The binder covered a surface of a resolvase-like protein from Nocardia made up of an extended stretch near the N-terminus, the neighbouring strands and loops, and a segment near the C-terminus. All structures and binding effects described here were computed, and none were measured.

Target sequence: MSDAIVLEGIAIGYLRTDVSGDSFDLHKAAIEHLAKRWGYDVKEIVLADEHTPEPIEYLKAIARVSKADAVFTLSARHFDGCTVPADLIAVCDVVTVADKQTFARQIPSPFEFRSVTPPNKETK

Starting binder, a nanobody (VHH): EVQLVESGGGLVQAGESLRLSCAASGSTVRVYAIGWYRQPPGKQREGVAAIKVGRGIDYAESVKGRFAISKANAKNTVYLQMNSLRPEDTAVYYCKVERAFLEYWGQGTQVTVSS

Predicted structure:
Amino acid sequence: MSDAIVLEGIAIGYLRTDVSGDSFDLHKAAIEHLAKRWGYDVKEIVLADEHTPEPIEYLKAIARVSKADAVFTLSARHFDGCTVPADLIAVCDVVTVADKQTFARQIPSPFEFRSVTPPNKETK
Amino acid sequence: EVQLVESGGGLVQAGESLRLSCAASGSTVRVYAIGWYRQPPGKQREGVAAIKVGRGIDYAESVKGRFAISKANAKNTVYLQMNSLRPEDTAVYYCKVERAFLEYWGQGTQVTVSS
């Protein structure tokens, strides 16, 4: 057994069942497939609907307990306003599977420390 | 628990190369990101190169084409090859690994590039 550093992320899935509708099983599978392909271990998929109170606060709590590096969802349509919430990005990366986009966590990255003038309202 | 030790720093002349190493020890550890950072004299610490899950390898614009990060999977060692060094590359270089909000830093190794 080798002693090694292994690049492996921890992920949580997120889906609003009222947004996925009849495609829920396809959306869940797409999350699991892309996460595995990108080197993430999906610990669970958190479900919400239009009646779930404060679903992002609940999702953030689950992400913290699970030590998640990323939340995977199908698309931004699963968030209010069809926009990835800034307070969620503050906790972890957010991946939208449909367009394979990563919204990077809003702490300074190695590539944003040096010469970037912060845009005024770029992210909250 | 991860323990990180950098080595390979020193004094060199502009145009020369150095190879930094960051050794990790202990049992197999799973991390989200591995990176090199540097702190030039009198300046804030800045990112140099990183490997992140799902996003491959990224470099700071000022070092692209000159520096290369690599990781030896079987040796718990991360390397930064620094070619065509310039005086502005003078800094203390740190390696870092991270998982979620937890981060572990090495002690740093000095690189000084004279003109």

Residues are numbered sequentially along each chain, without an antibody numbering scheme. Every round edited the running best, initially the starting binder, and was compared with it.

## Round 1: Gly26Glu

Gly26Glu, in CDR1, was predicted to be harmless, with no clear gain, and was not kept. Glycine and glutamate alike only grazed target Asp3. As the pose shifted, binder Lys75 gained a backbone hydrogen bond with target Ile5, while binder Arg30 lost its packing on target Val6 and binder Arg99 its hydrogen bond to target Glu8.

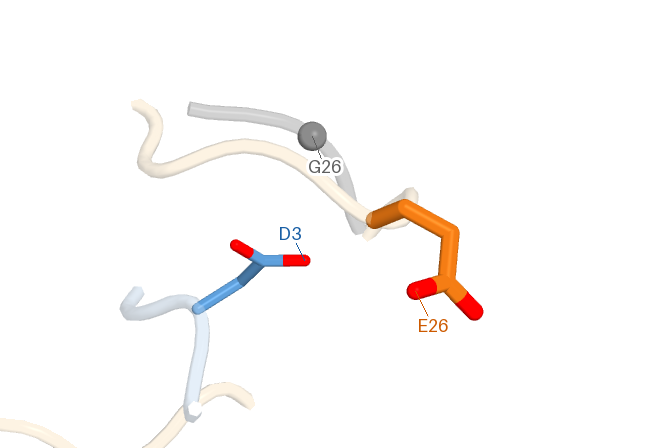
Gly26Glu near target Asp3, with the old binder laid onto the new pose, the old residue in gray, the new in orange and the target in blue. Dashes in these pictures mark polar contacts in a single prediction; some don't hold up in repeat predictions, and the text doesn't count them.

## Round 2: Gly26Phe

Gly26Phe decreased predicted affinity and was dropped. The ring hardly reached target Asp3, and in the shifted pose binder Tyr37 came off target Pro110. Since glutamate had been tolerated, the trouble may have been a hydrophobic side chain with nothing to bury against.

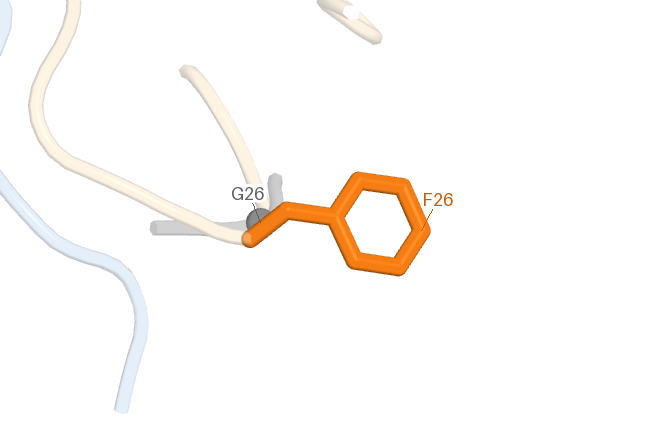
Gly26Phe, with no target residue close enough to be drawn.

## Round 3: Ser27Gly, Thr28Gln, Gly54Leu

Ser27Gly and Thr28Gln in CDR1, with Gly54Leu in CDR2, were predicted to be very damaging and were discarded. Previously, Ser27 had brushed target Asp3 and Ala4, Thr28 had rested on Ala4, and Gly54 had lain near target Trp38. The variant could not be placed reliably, so no single edit could be blamed.

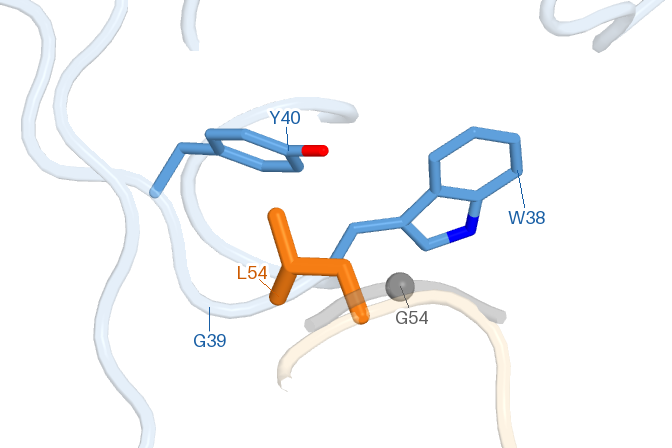
Gly54Leu laid onto the earlier pose, beside target Trp38, Gly39 and Tyr40.

## Round 4: Arg30Ser, Asp58Pro

The pair Arg30Ser (CDR1) and Asp58Pro (CDR2) was inferior by the score and was set aside. Arg30 had lain against target Val6 and formed a salt bridge with Glu8, while Asp58 had touched target Phe111. Serine cannot supply that charge and proline restricts the backbone, but without a dependable pose either explanation remained tentative.

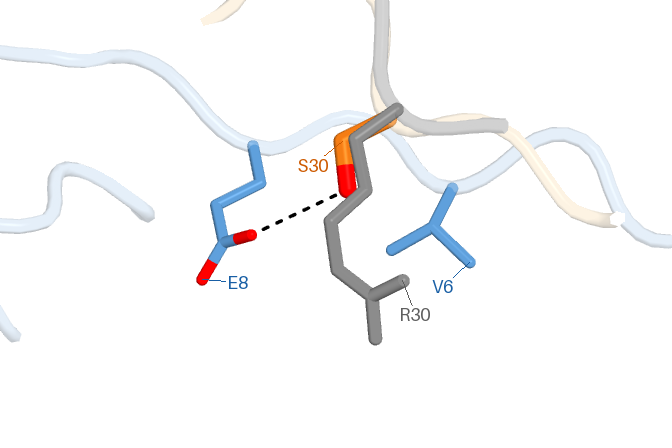
Arg30Ser with target Val6 and Glu8.

## Round 5: Ser27Asp, Arg99Tyr

With Ser27Asp in CDR1 and Arg99Tyr in CDR3, predicted affinity decreased, and neither edit was kept. Arg99 had packed on target Ile10, hydrogen-bonded to the Glu8 backbone and paired with Asp69. The new pose was uncertain, but tyrosine would forfeit the charge pairing, and Asp27 might be repelled by target Asp3.

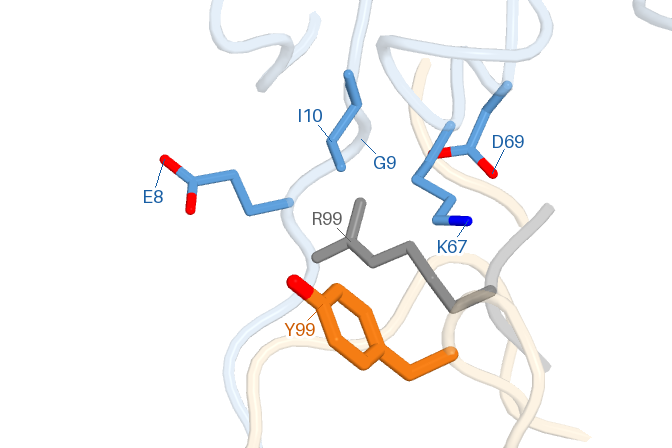
Arg99Tyr with target Glu8, Ile10, Lys67 and Asp69.

## Round 6: Val31Asn, Val53Gln

Val31Asn (CDR1) and Val53Gln (CDR2) together were predicted to be severely harmful and were rejected. Val31 had formed backbone hydrogen bonds with target Val6 and Glu8, and Val53 had nestled among target Leu7, Glu8, Gly9, Gly39 and Tyr40. No trustworthy pose emerged. Polar amides plausibly suited these close-packed positions poorly, though their effects were not separated.

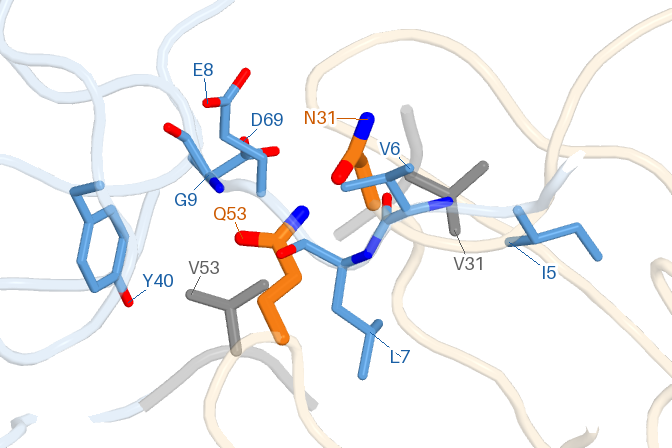
Val31Asn and Val53Gln laid onto the earlier pose, with target Val6, Leu7, Glu8 and Tyr40.

## Round 7: Ala33Pro

Ala33Pro, in CDR1, lowered predicted affinity and was not retained. Alanine had made only glancing contact with target Leu7, and the variant had no reliable pose. The contacts did not explain the loss, although proline may have distorted the binder's own backbone.

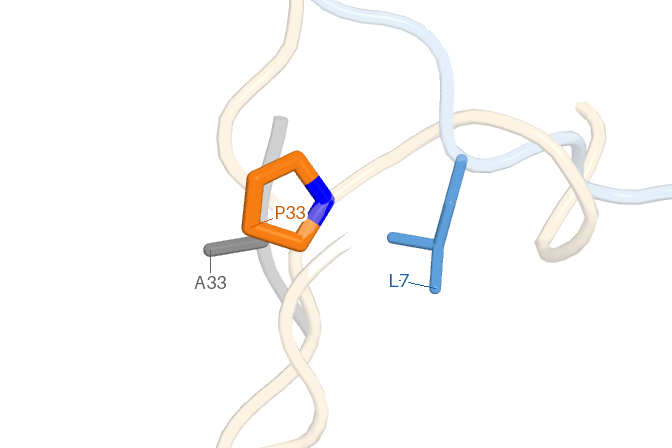
Ala33Pro laid onto the earlier pose, near target Leu7.

## Round 8: Tyr59Gln, Arg99Lys, Ala100Glu

Tyr59Gln, at the end of CDR2, with Arg99Lys and Ala100Glu in CDR3, was predicted to be advantageous, and the variant became the running best. Glu100 kept alanine's packing on target Lys67 and added a salt bridge to it, but lost the backbone hydrogen bond to target Asp69. Gln59 gave up a faint contact with target Phe111, and Lys99 held none of arginine's contacts steadily.

In the shifted pose, binder Tyr32 gained packing on target Gly9 and a hydrogen bond to Tyr40, and binder Lys52 paired with target Asp93. The new charge pairs offered a plausible reason for the gain, but no edit was isolated.

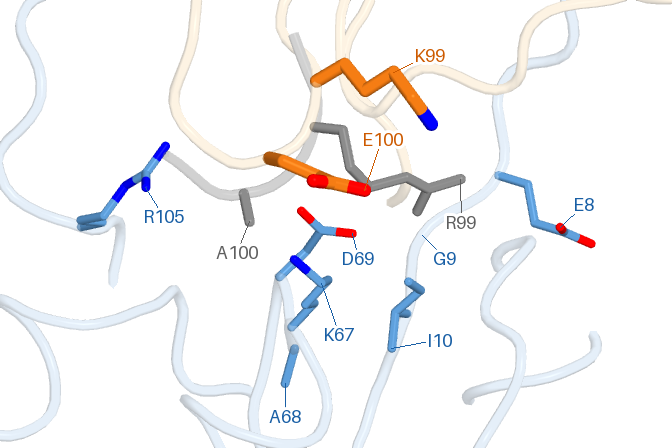
Ala100Glu and Arg99Lys with target Glu8, Ile10, Lys67 and Asp69.

## Round 9: Ile34Leu, Phe101Arg

Predicted affinity increased with Ile34Leu (CDR1) and Phe101Arg (CDR3), and both were carried forward. Leu34 stayed on target Leu7 but lost Ile5. Phe101 had leaned on target Arg105, whereas Arg101 packed on target Lys67 and hydrogen-bonded to the backbone of Ala68 and Val91.

Arginine is well suited to reaching backbone carbonyls, which may have outweighed the like charge of Arg105 nearby, although the leucine could also have contributed. The pose moved again: binder Asn76 settled on target Asp3, and the contacts just gained by Tyr32 and Lys52 lapsed.

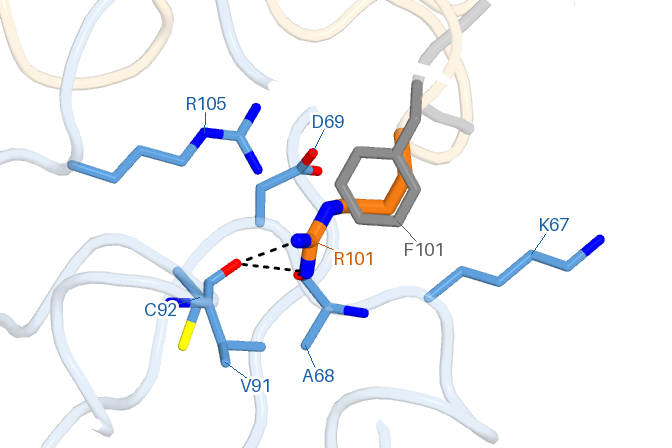
Phe101Arg with target Lys67, Ala68, Val91 and Arg105.

## Round 10: Val53Gln, Arg101Trp

Combining Val53Gln (CDR2) with Arg101Trp (CDR3) was far inferior by the score, and the running best stood. The variant had no credible pose. Tryptophan was unlikely to reproduce arginine's hydrogen bonds to target Ala68 and Val91, and glutamine again replaced the valine packed between target Leu7 and Tyr40. Val53Gln had now appeared in two large losses, though never alone.

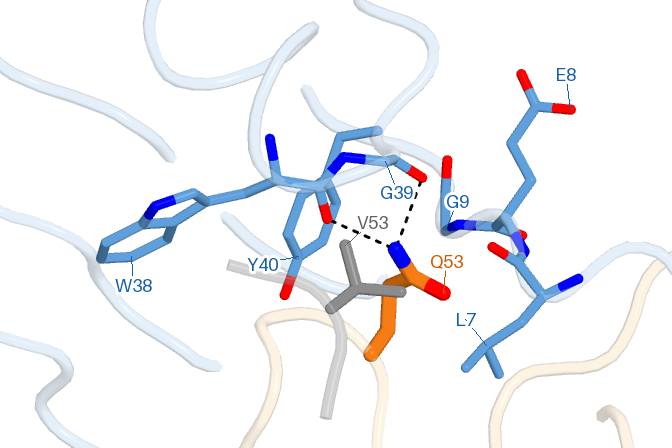
Val53Gln with target Leu7, Gly9, Gly39 and Tyr40.

## Round 11: Val29Asp

Val29Asp, in CDR1, was predicted to be helpful and entered the running best. Valine had made backbone hydrogen bonds with target Ala4 and Val6, yet aspartate only skimmed Val6. Its neighbours took over as the pose shifted: binder Thr28 packed on target Ile5, and both Thr28 and Arg30 bonded backbone to backbone with Val6, while binder Asn76 lost its packing on target Asp3. The benefit probably came from this realignment of the loop.

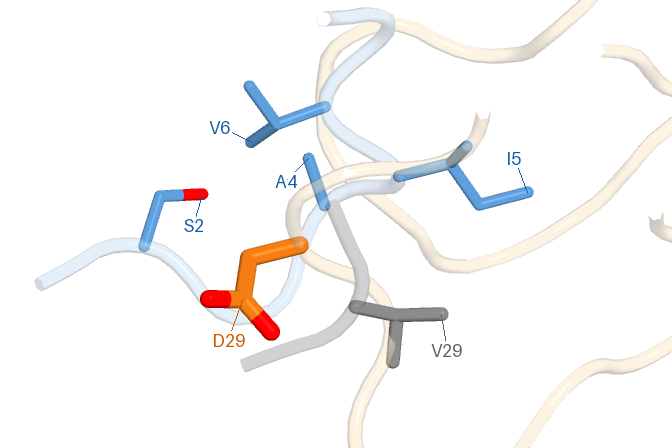
Val29Asp with target Ser2, Ala4, Ile5 and Val6.

## Round 12: Val53Ala

Val53Ala, in CDR2, sharply decreased predicted affinity and was discarded. Alanine still touched target Leu7 and Glu8 but no longer reached Gly9, Gly39 or Tyr40. Taken with the glutamine variants, this single edit suggested a small pocket that valine's branched, nonpolar side chain filled well.

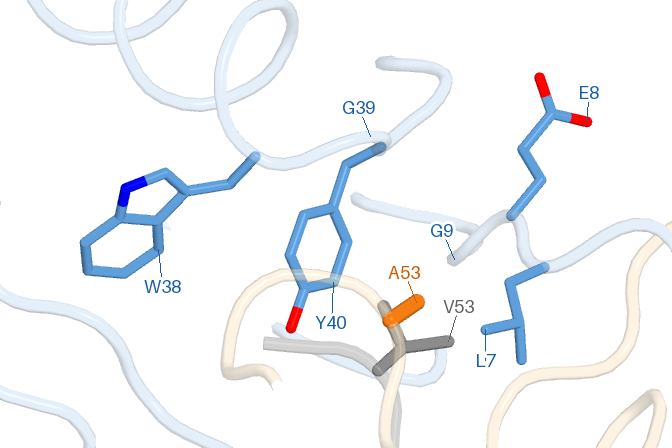
Val53Ala with target Leu7, Glu8, Gly9, Gly39 and Tyr40.

## Round 13: Asp58Gly

Asp58Gly, in CDR2, was superior by the score and was adopted. By this stage Asp58 had no lasting target contact, and glycine itself only brushed target Phe111, Glu112 and Phe113. However, binder Tyr37 and Ala50 gained packing on Phe111, and binder Lys52 on Phe113. Removing an acidic side chain near Glu112 may have let this aromatic segment of the target settle closer.

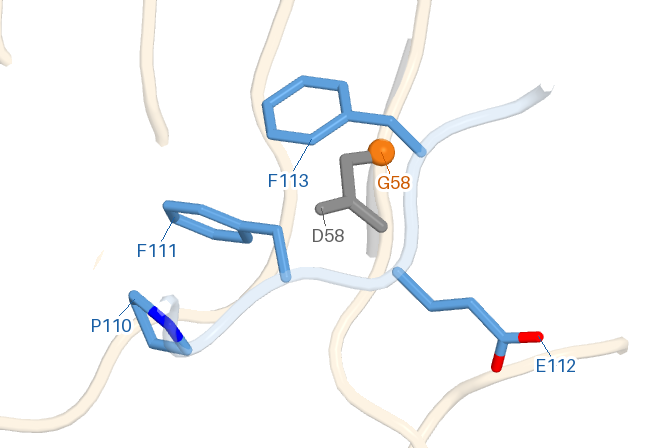
Asp58Gly with target Pro110, Phe111, Glu112 and Phe113.

## Round 14: Val31Pro

Val31Pro, in CDR1, was predicted to be highly damaging and was dropped. Valine had packed on target Ile5 and Leu7 and made backbone hydrogen bonds with Val6 and Glu8, but proline kept only a slight touch on Leu7. The pose shifted, binder Ala24 and Thr28 left Ile5, and Thr28 lost its bond to target Ala4. Proline has no backbone NH to donate, so it probably broke the strand-like pairing.

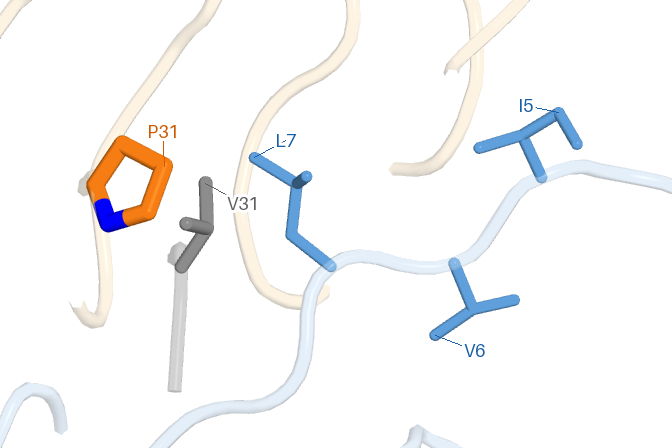
Val31Pro with target Ile5, Val6 and Leu7.

## Round 15: Gly54Tyr

Predicted affinity fell steeply with Gly54Tyr, in CDR2, so glycine stayed. Tyrosine packed on target Trp38 but gave up glycine's backbone hydrogen bond to it. Binder Thr28 gained a bond to target Asp3 while binder Asn76 lost one. Binder Arg55 left target Phe113, and binder Arg101 slipped off target Ala68 and lay close to Arg105. As leucine here had also been part of a large loss, this turn seemed to need glycine's small size or flexibility.

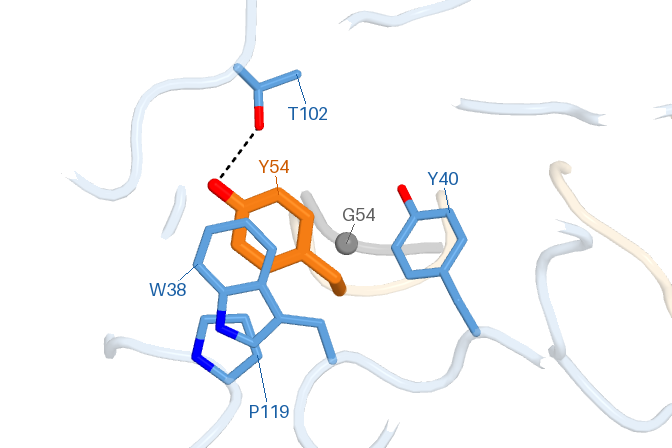
Gly54Tyr with target Trp38, Tyr40, Thr102 and Pro119.

## Round 16: Tyr32Met, Arg55Phe, Gly56Ser

Tyr32Met in CDR1, with Arg55Phe and Gly56Ser in CDR2, was predicted to be strongly harmful and was not kept. In the running best, Tyr32 had packed on target Gly9, Tyr40, Asp69 and Asp93, with hydrogen bonds to Tyr40 and Asp93. Methionine, lacking the ring and hydroxyl, kept only the packing on Tyr40 and Asp69.

Phe55 lost arginine's contacts with target Thr102 and Phe113, and Ser56 lost glycine's light touch on Phe113. The backbone bond to target Asp3 passed from binder Asn76 to Thr28. Any of the edits could have contributed.

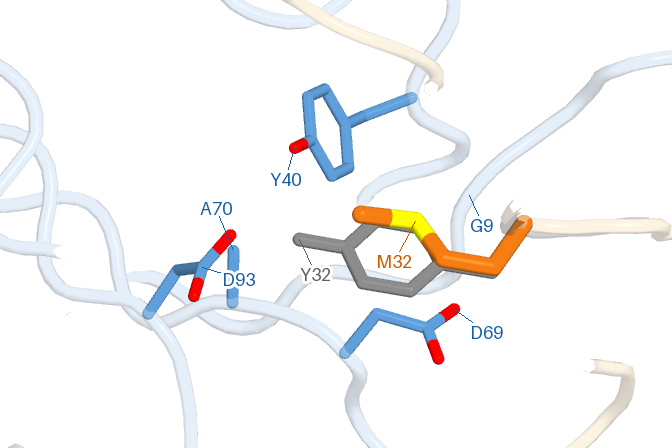
Tyr32Met with target Gly9, Tyr40, Asp69 and Asp93.

## Round 17: Tyr32Leu, Leu34Phe, Arg55Tyr

Tyr32Leu and Leu34Phe in CDR1, with Arg55Tyr in CDR2, were inferior by the score and were rejected. Of tyrosine's contacts, Leu32 retained only the packing on target Asp69. Phe34 lay on target Ile5 and Leu7, as leucine by then did. Tyr55 exchanged packing on target Thr102 and Phe113 for a hydrogen bond to Asp93.

Binder Ala24 and Val31 also lost packing on target Ile5 and Leu7 respectively, and binder Lys52 lost its salt bridge with Asp93. Tyr32 and Arg55 had again been replaced together, leaving their separate roles unresolved.

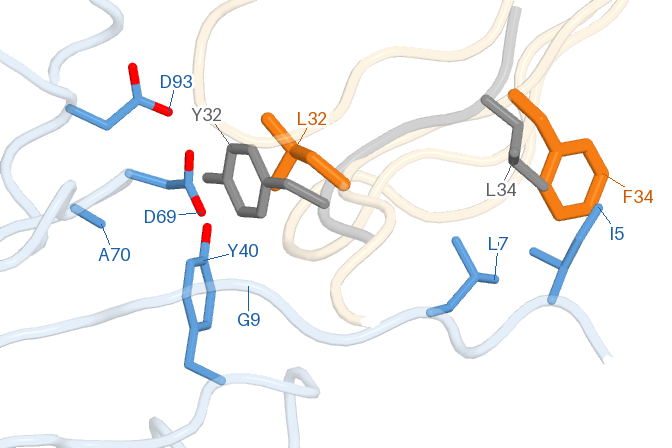
Tyr32Leu and Leu34Phe with target Ile5, Leu7, Tyr40, Asp69 and Asp93.

## The final design and what the target wants

The best design overall came from round 13 and carried Val29Asp, Ile34Leu, Asp58Gly, Tyr59Gln, Arg99Lys, Ala100Glu and Phe101Arg. It was far superior to the starting binder by the score, and its interface was predicted with confidence.

Final binder: EVQLVESGGGLVQAGESLRLSCAASGSTDRVYALGWYRQPPGKQREGVAAIKVGRGIGQAESVKGRFAISKANAKNTVYLQMNSLRPEDTAVYYCKVEKERLEYWGQGTQVTVSS

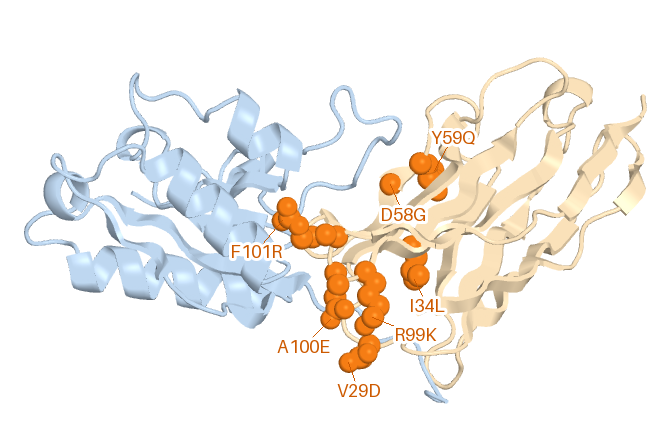
The final complex, with the target in pale blue, the binder in pale orange and side chains that differ from the start as orange spheres.

The predictions favored a CDR1 whose backbone paired with target Val6 and Glu8 through Thr28, Arg30 and Val31, helped by aspartate at position 29, while nonpolar Val31 and Leu34 covered target Ile5 and Leu7. In CDR2, they favored valine at 53 to fill the pocket by target Tyr40, glycine at 54 against the Trp38 backbone, and glycine at 58, leaving room for target Phe111 and Phe113.

On weaker evidence from combined edits, they favored tyrosine at 32 to hydrogen-bond with target Tyr40 and Asp93, and arginine at 55 against Thr102 and Phe113. The same applied to Arg30 opposite target Glu8 and Asp41, Glu100 opposite Lys67, and Arg101 reaching the backbone of Ala68 and Val91.

The predictions argued against proline at binder positions 31 and 33, phenylalanine at 26, a smaller or probably a polar side chain at 53, and bulk at 54.